Client: The target is the bacterial outer membrane chaperone Skp: MKKTLLLSFLASAVAMASAKAETLPSPIIGVVEQATLDNSAAFKSIIDQIEKKRAEVQKEMTTIENDLKAQDKQLTEEQKKLSEKDFAVKRAAFEKRVHDAQEKIEIRRAQMELAVEEAKKKVYEAFLKVAEEVKKETGATLLMYKETIITADKSVDLTNQVKTKLDQALPTVTVVYKSEAEVKKQLMQQQPQQ

The starting nanobody, numbered sequentially along its chain, is: QVQLQESGGGLVQAGGSLRLSCAASGSFIFLNVMGWYRQAPGKQRELLASILMSVIINYADSVKDRFTISRDNAKNTVYLQINSLKPEDTAVYYCNSRLPGSGVSRDNYWGQGTQVTVSS

Predicted starting complex, target first:
């Protein structure tokens, strides 16, 4: 029987690992509704600003569409009047204008997406700061989203406290749109996917 | 988030027509390139048509005389009118949304697909 000494040595190591795991404190859990972010005054201010910008961009796109339609109609009429060589020059110029329009759309899409992402980040950062304050004030050691649990007592629900502090700390967020030049730089700095 | 839901597929006899619809949701969807693809069993997914705004349209050569893409930005809906259907048009038809640009497909979103079956 050559196994007895090794088994007692391994048993000692297991006991030490088990004792180490039992030193964590019992958590004191509060819950917060995830919808607090979307219901915040700051988030509502983002939505209002985006709606105004959307209308502006939509008007710009309609103008571009109407200009391209008019130029395409003109090309169709000129095809009968111009030599094949002269028509090819005008068609190439039109195709360049289509390409320039596509680039403008890409820039506008990136401007709006980046602005929304940055504004939402500010709301989330303020939410995290406020949640930390409420956690400390209530003696909680852990906050969870209410949506990730089956049920919790109202006594541990900190949603209203977090929302009130968030709306006080950040009543609005300014949505900032980068210039076309800044967006072009950022698009050119993107790394190719491999 | 972009969500896409196709409709309008079904069983149709050769020579018939269908109108496919794609209901789209998402921030700034009116600035995205919208497209229709199809995939027959055992084949790769192929691009049929794409549209940017309501006027910048491209078609695959195999379908340009029979298929028409259109877009209603007020309804956030993209349509594919498919005419003179042939048995080889039998496939699952997918709606796609992607960011505009010249590169490889970026931020692609796909619908669940709608089946089109063309009988002889």

Consultant: All structures and outcomes here come from computational prediction, and none has been tested experimentally.

Client: The first round is Leu31Ile, in the nanobody's CDR1. What happens?

Consultant: Predicted affinity is much lower. Leu31 nestles among the target's Val57, Met61, Ile105, Arg108 and Arg109, and with isoleucine the model cannot place the binder reliably. Both side chains are hydrophobic and equal in size, so branching next to the backbone may be a poor fit here.

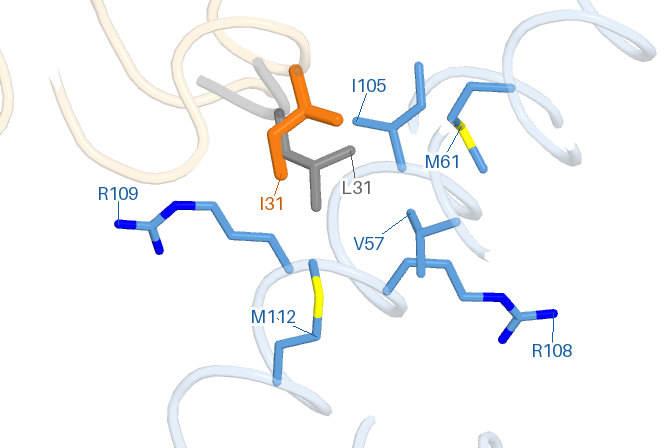
Leu31Ile near Skp's Val57, Met61, Ile105 and Arg109, with the old side chain gray, the new one orange and target residues blue. Dashes in these pictures mark polar contacts in a single prediction; the text follows the consensus of the predictions, so the two can differ.

Client: What about Phe28Tyr, in the same loop?

Consultant: It is predicted to bind more weakly. Phe28 lies against Skp's Ile50, Arg109, Met112 and Val116. Tyrosine keeps Met112, touches Glu113 and makes a backbone hydrogen bond to Arg109, but loses Ile50 and Val116. Its hydroxyl probably sits poorly in this largely nonpolar patch.

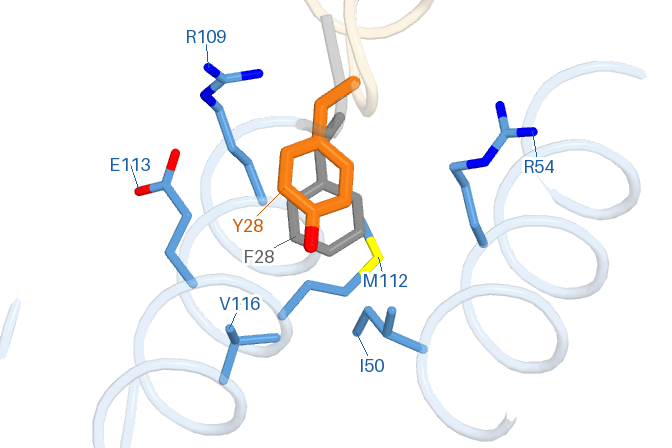
Phe28Tyr with the target's Ile50, Arg109, Met112, Glu113 and Val116.

Client: And the same mutation two residues along, Phe30Tyr?

Consultant: That is computed to be strongly unfavorable. Phe30 rests on Arg54, Val57 and Gln58 of a target helix, while the tyrosine variant has no dependable binding mode. There may be no room or partner for the added hydroxyl.

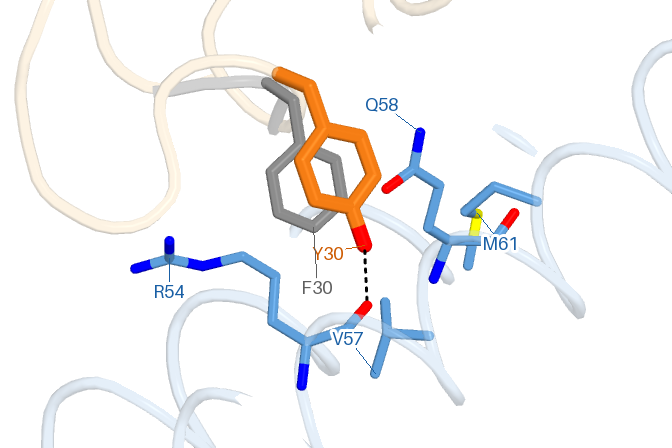
Phe30Tyr beside Skp's Arg54, Val57, Gln58 and Met61.

Client: How does Phe28His fare?

Consultant: Predicted affinity falls sharply, and the placement becomes uncertain. Histidine is aromatic but smaller and more polar than phenylalanine, so it is presumably a poor cover for the target's Ile50, Met112 and Val116.

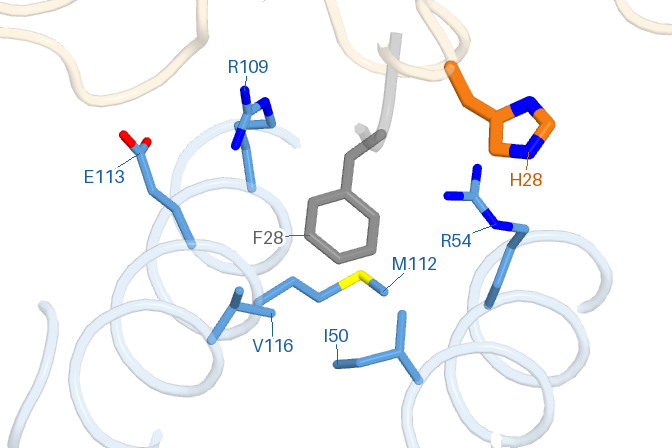
Phe28His overlaid on the baseline pose, near Skp's Ile50, Met112 and Val116.

Client: What does Leu31Val do?

Consultant: The nanobody is predicted to bind far more weakly, with no trustworthy pose. Valine branches next to the backbone, as isoleucine does, and is shorter still. Together they suggest that leucine's shape helps it reach between Skp's Met61 and Ile105.

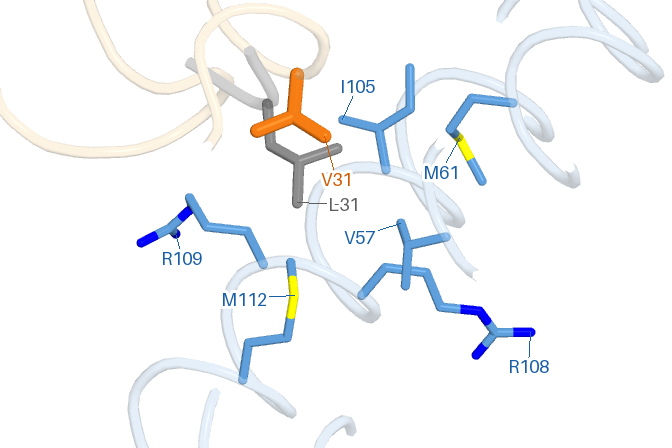
Leu31Val among the target's Val57, Met61, Ile105 and Arg109.

Client: What comes of Phe28Trp?

Consultant: Predicted affinity is essentially unchanged, so the baseline keeps phenylalanine. Tryptophan retains Skp's Ile50 and Met112, adds Lys53, Arg54 and Val57, and makes a backbone hydrogen bond to Arg109. It gives up packing on Arg109 and Val116, and the binder's Pro100 loses Glu106. A large hydrophobic ring seems acceptable, with gains and losses roughly cancelling.

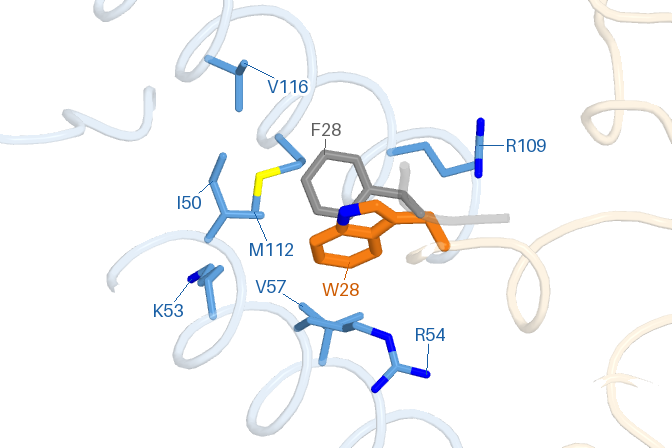
Phe28Trp with Skp's Ile50, Lys53, Arg54, Val57, Arg109 and Met112.

Client: And a charge there, with Phe28Asp?

Consultant: This mutation is computed to be unfavorable and leaves the pose in doubt. Although the target's Arg109 is nearby, aspartate removes the ring that covers Met112 and Val116, which is the likely cost. Why histidine fares even worse is unclear.

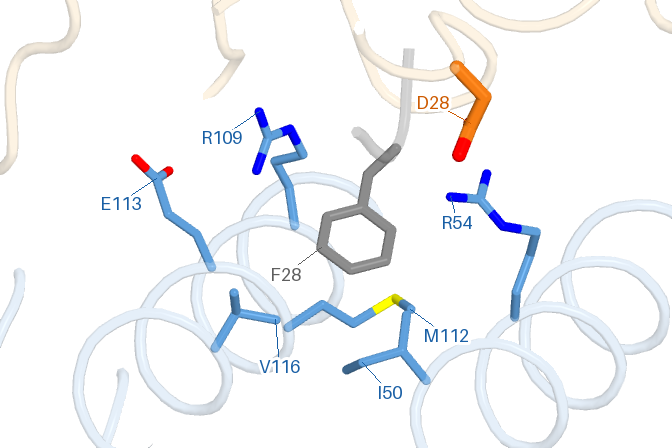
Phe28Asp superimposed on the baseline pose, near Skp's Arg109, Met112 and Val116.

Client: Moving to CDR3, what about Pro100Tyr?

Consultant: Predicted affinity is lower. Proline sits against Skp's Ile105 and Glu106, whereas tyrosine leaves both to touch Gln102 and hydrogen-bond with it. The new bond apparently fails to repay the lost packing, and proline may also help hold the loop in shape.

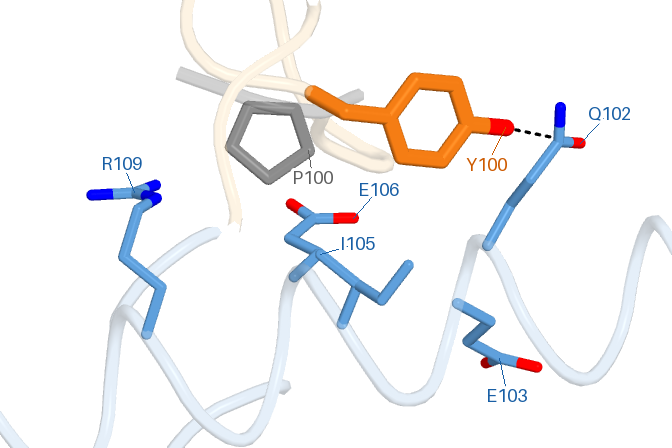
Pro100Tyr alongside the target's Gln102, Ile105 and Glu106.

Client: In CDR2, what is the effect of Ser54Thr?

Consultant: It is predicted to bind more tightly and becomes the baseline. Serine hydrogen-bonds to Skp's Glu65 through both backbone and side chain. Threonine preserves both bonds and also packs against that glutamate. Its extra methyl group plausibly adds contact without disturbing the polar pairing.

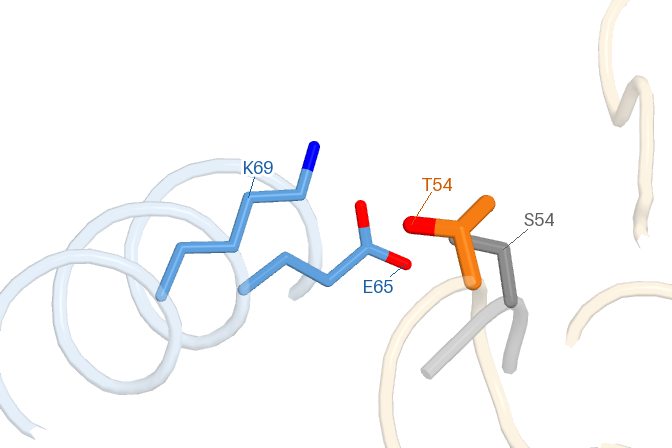
Ser54Thr next to Skp's Glu65 and Lys69.

Client: With Thr54 in place, how does Phe30His do?

Consultant: Much weaker binding is predicted, and no convincing pose emerges. Phenylalanine's nonpolar face suits the target's Val57 and the carbon stretches of Arg54 and Gln58. As with tyrosine, a more polar ring appears to be a poor substitute.

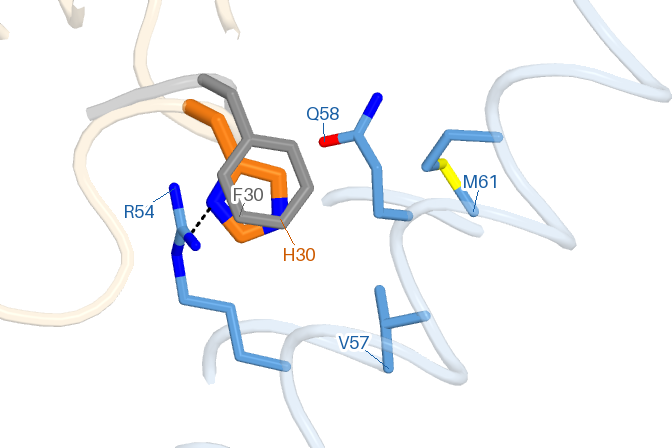
Phe30His with the target's Arg54, Val57 and Gln58.

Client: What about Val55Gly, in CDR2?

Consultant: The change is computed to be highly unfavorable. Val55 leans on Skp's Glu65 and Lys69, and without it the model finds no reliable arrangement. Glycine removes that side chain and may also loosen the backbone beside the binder's Thr54.

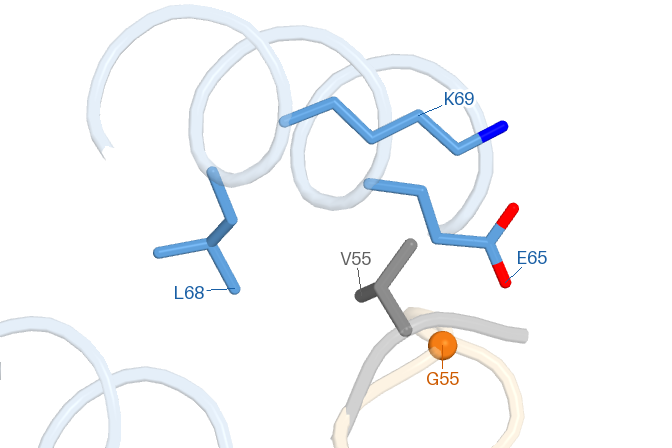
Val55Gly laid onto the baseline pose, beside Skp's Glu65, Leu68 and Lys69.

Client: How does Leu31Phe turn out?

Consultant: Predicted affinity drops, though less than with isoleucine or valine. Relative to the current baseline, the ring keeps Skp's Val57, Ile105 and Arg109, gains Arg108 and Met112, and loses Met61. The binder's Phe28 picks up Glu113, while Phe30 trades Arg54 and Val57 for Met61. The bulkier residue seems to displace its neighbor.

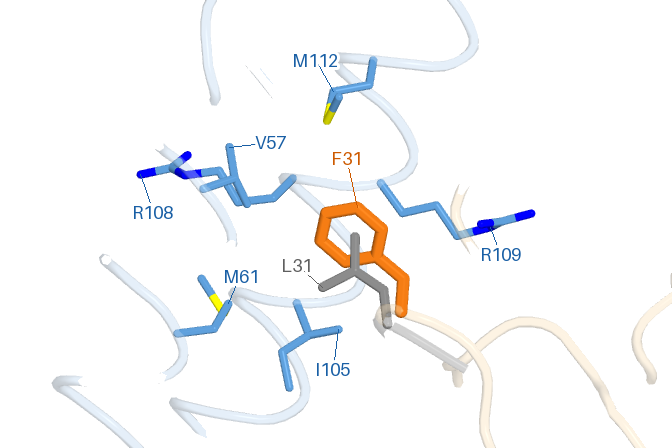
Leu31Phe amid the target's Val57, Met61, Ile105, Arg108, Arg109 and Met112.

Client: And Leu99Tyr, in CDR3?

Consultant: Predicted affinity is higher, so Tyr99 joins Thr54 in the baseline. Leucine touches only Skp's Arg109, while tyrosine spans both Arg109 and Glu106. A broad ring with a polar tip probably suits this charged face of the helix.

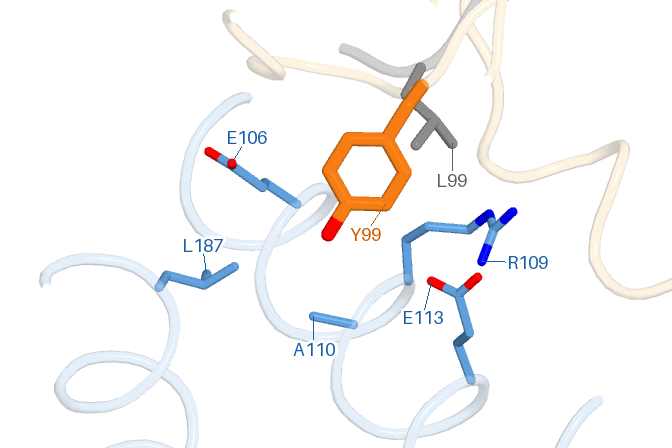
Leu99Tyr near Skp's Glu106, Arg109, Ala110 and Glu113.

Client: What happens with Asn32Asp, in CDR1?

Consultant: It is computed to be favorable and is carried forward. Asparagine's hydrogen bond to the target's Arg109 becomes a salt bridge. Elsewhere, the binder's Ile56 gains Leu68 and its Met53 loses Ile64. The likeliest explanation is that aspartate supplies a complementary charge with almost no change in shape.

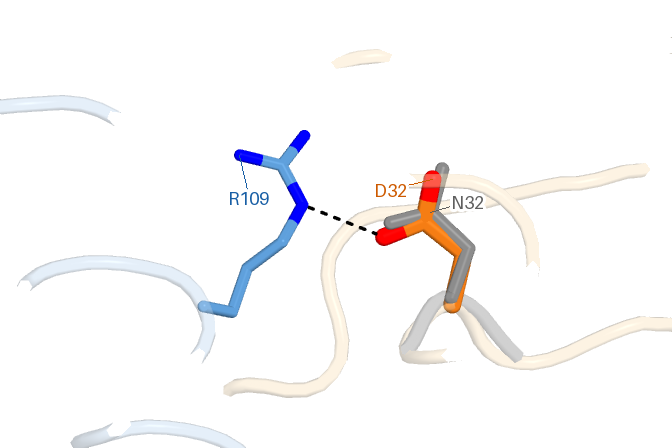
Asn32Asp and the target's Arg109.

Client: What does Ile56Phe do in CDR2?

Consultant: Predicted binding stays about level, and the baseline retains isoleucine. Both residues contact Skp's Leu68, Val98 and Gln102. Phenylalanine also reaches Ile105, but the binder's Leu52 loses Gln102. The site appears to accommodate a larger hydrophobic group without rewarding it.

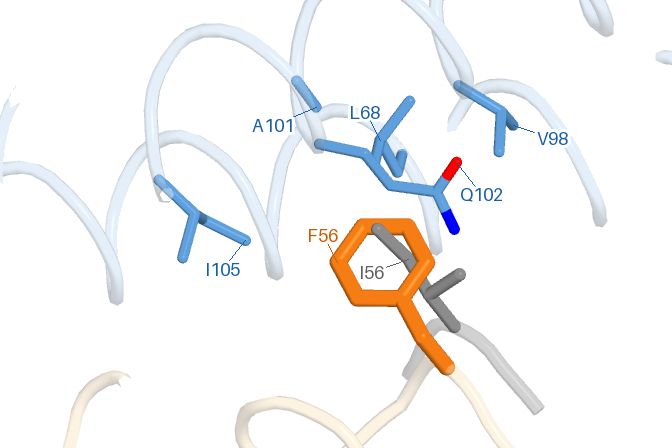
Ile56Phe with Skp's Leu68, Val98, Gln102 and Ile105.

Client: How about Phe30Leu?

Consultant: Predicted affinity is far lower, with no well-defined pose to inspect. Leucine is nonpolar, so hydrophobicity alone seems insufficient. Taken with tyrosine and histidine, this suggests that the surface formed by Skp's Arg54, Val57 and Gln58 prefers a ring that is both flat and nonpolar.

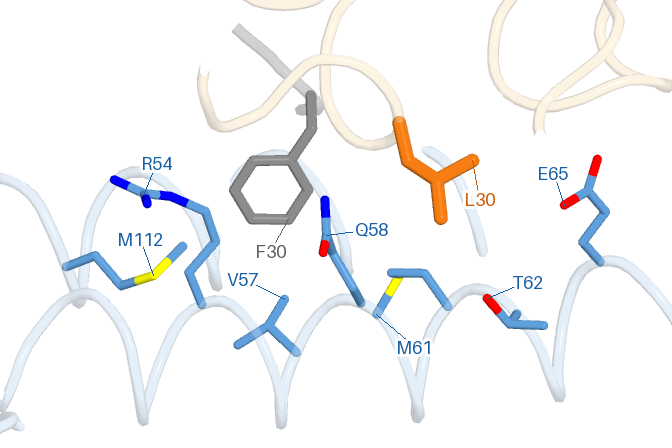
Phe30Leu near the target's Arg54, Val57, Gln58 and Met61.

Client: And Ser27Tyr, in CDR1?

Consultant: There is no appreciable change in predicted affinity, so serine stays. Its backbone hydrogen bond to Skp's Arg54 gives way to tyrosine packing on Ile47. The binder's Met53 regains Ile64, while Ile56 loses Leu68. These look like even exchanges.

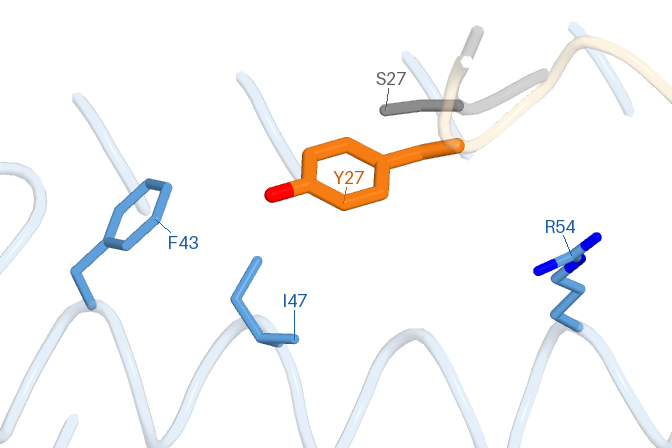
Ser27Tyr with Skp's Phe43, Ile47 and Arg54.

Client: What is the outcome of Leu52Tyr, in CDR2?

Consultant: The variant is predicted to bind much more weakly. Leu52 fits against the target's Gln102 and Ile105, and tyrosine leaves the binder's position unresolved. A longer, rigid side chain with a hydroxyl may crowd this spot, though a single substitution cannot separate size from polarity.

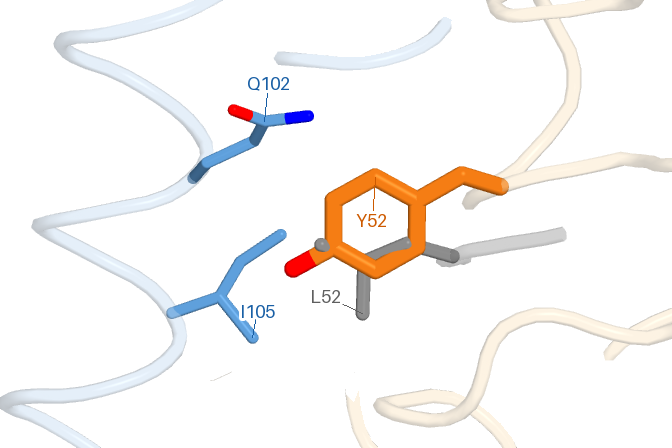
Leu52Tyr beside the target's Gln102 and Ile105.

Client: Which design comes out best overall?

Consultant: The one combining Ser54Thr, Leu99Tyr and Asn32Asp. Its predicted affinity is much higher than that of the starting nanobody, and its interface is modelled with confidence. Its sequence is: QVQLQESGGGLVQAGGSLRLSCAASGSFIFLDVMGWYRQAPGKQRELLASILMTVIINYADSVKDRFTISRDNAKNTVYLQINSLKPEDTAVYYCNSRYPGSGVSRDNYWGQGTQVTVSS

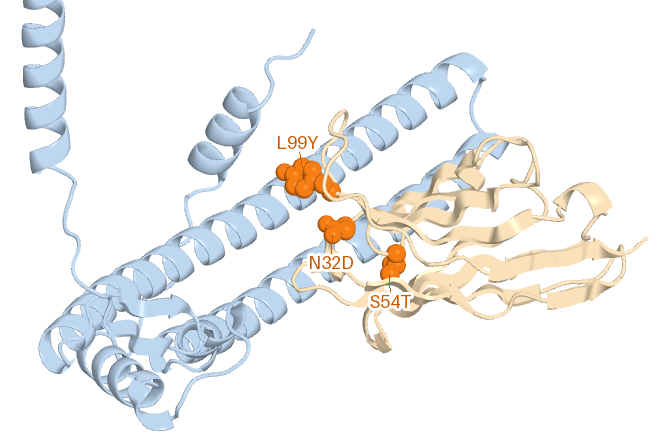
The whole final complex, with Skp pale blue, the nanobody pale orange and the side chains that differ from the start as orange spheres.

Client: So what does Skp want from a binder?

Consultant: The predictions favor closely fitted hydrophobic side chains against its helices, supported by well-matched polar partners. In CDR1, that means a large hydrophobic ring at position 28, phenylalanine or tryptophan, over Skp's Met112. It also means phenylalanine at 30 against Arg54, Val57 and Gln58, and leucine at 31 between Met61 and Ile105.

In CDR2, they favor keeping Leu52 against the target's Gln102 and Ile105, Val55 against Glu65 and Lys69, and isoleucine or phenylalanine at 56 near Leu68 and Val98. The binder's Met53 also touches Met61, Glu65 and Ile105, but its alternatives are untested. In CDR3, proline at 100 preserves packing on Ile105.

The predicted gains come at Skp's charged residues. Threonine at 54 both hydrogen-bonds to Glu65 and packs against it, and aspartate at 32 pairs with Arg109. Tyrosine at 99 covers Arg109 and Glu106, also hydrogen-bonding to the latter in the final model.

The predictions argue against more polar replacements at binder positions 28 and 30, leucine at 30, early branching or extra bulk at 31, glycine at 55, and tyrosine at 52 or 100. Against this target, a new contact appears most useful when the existing fit survives alongside it.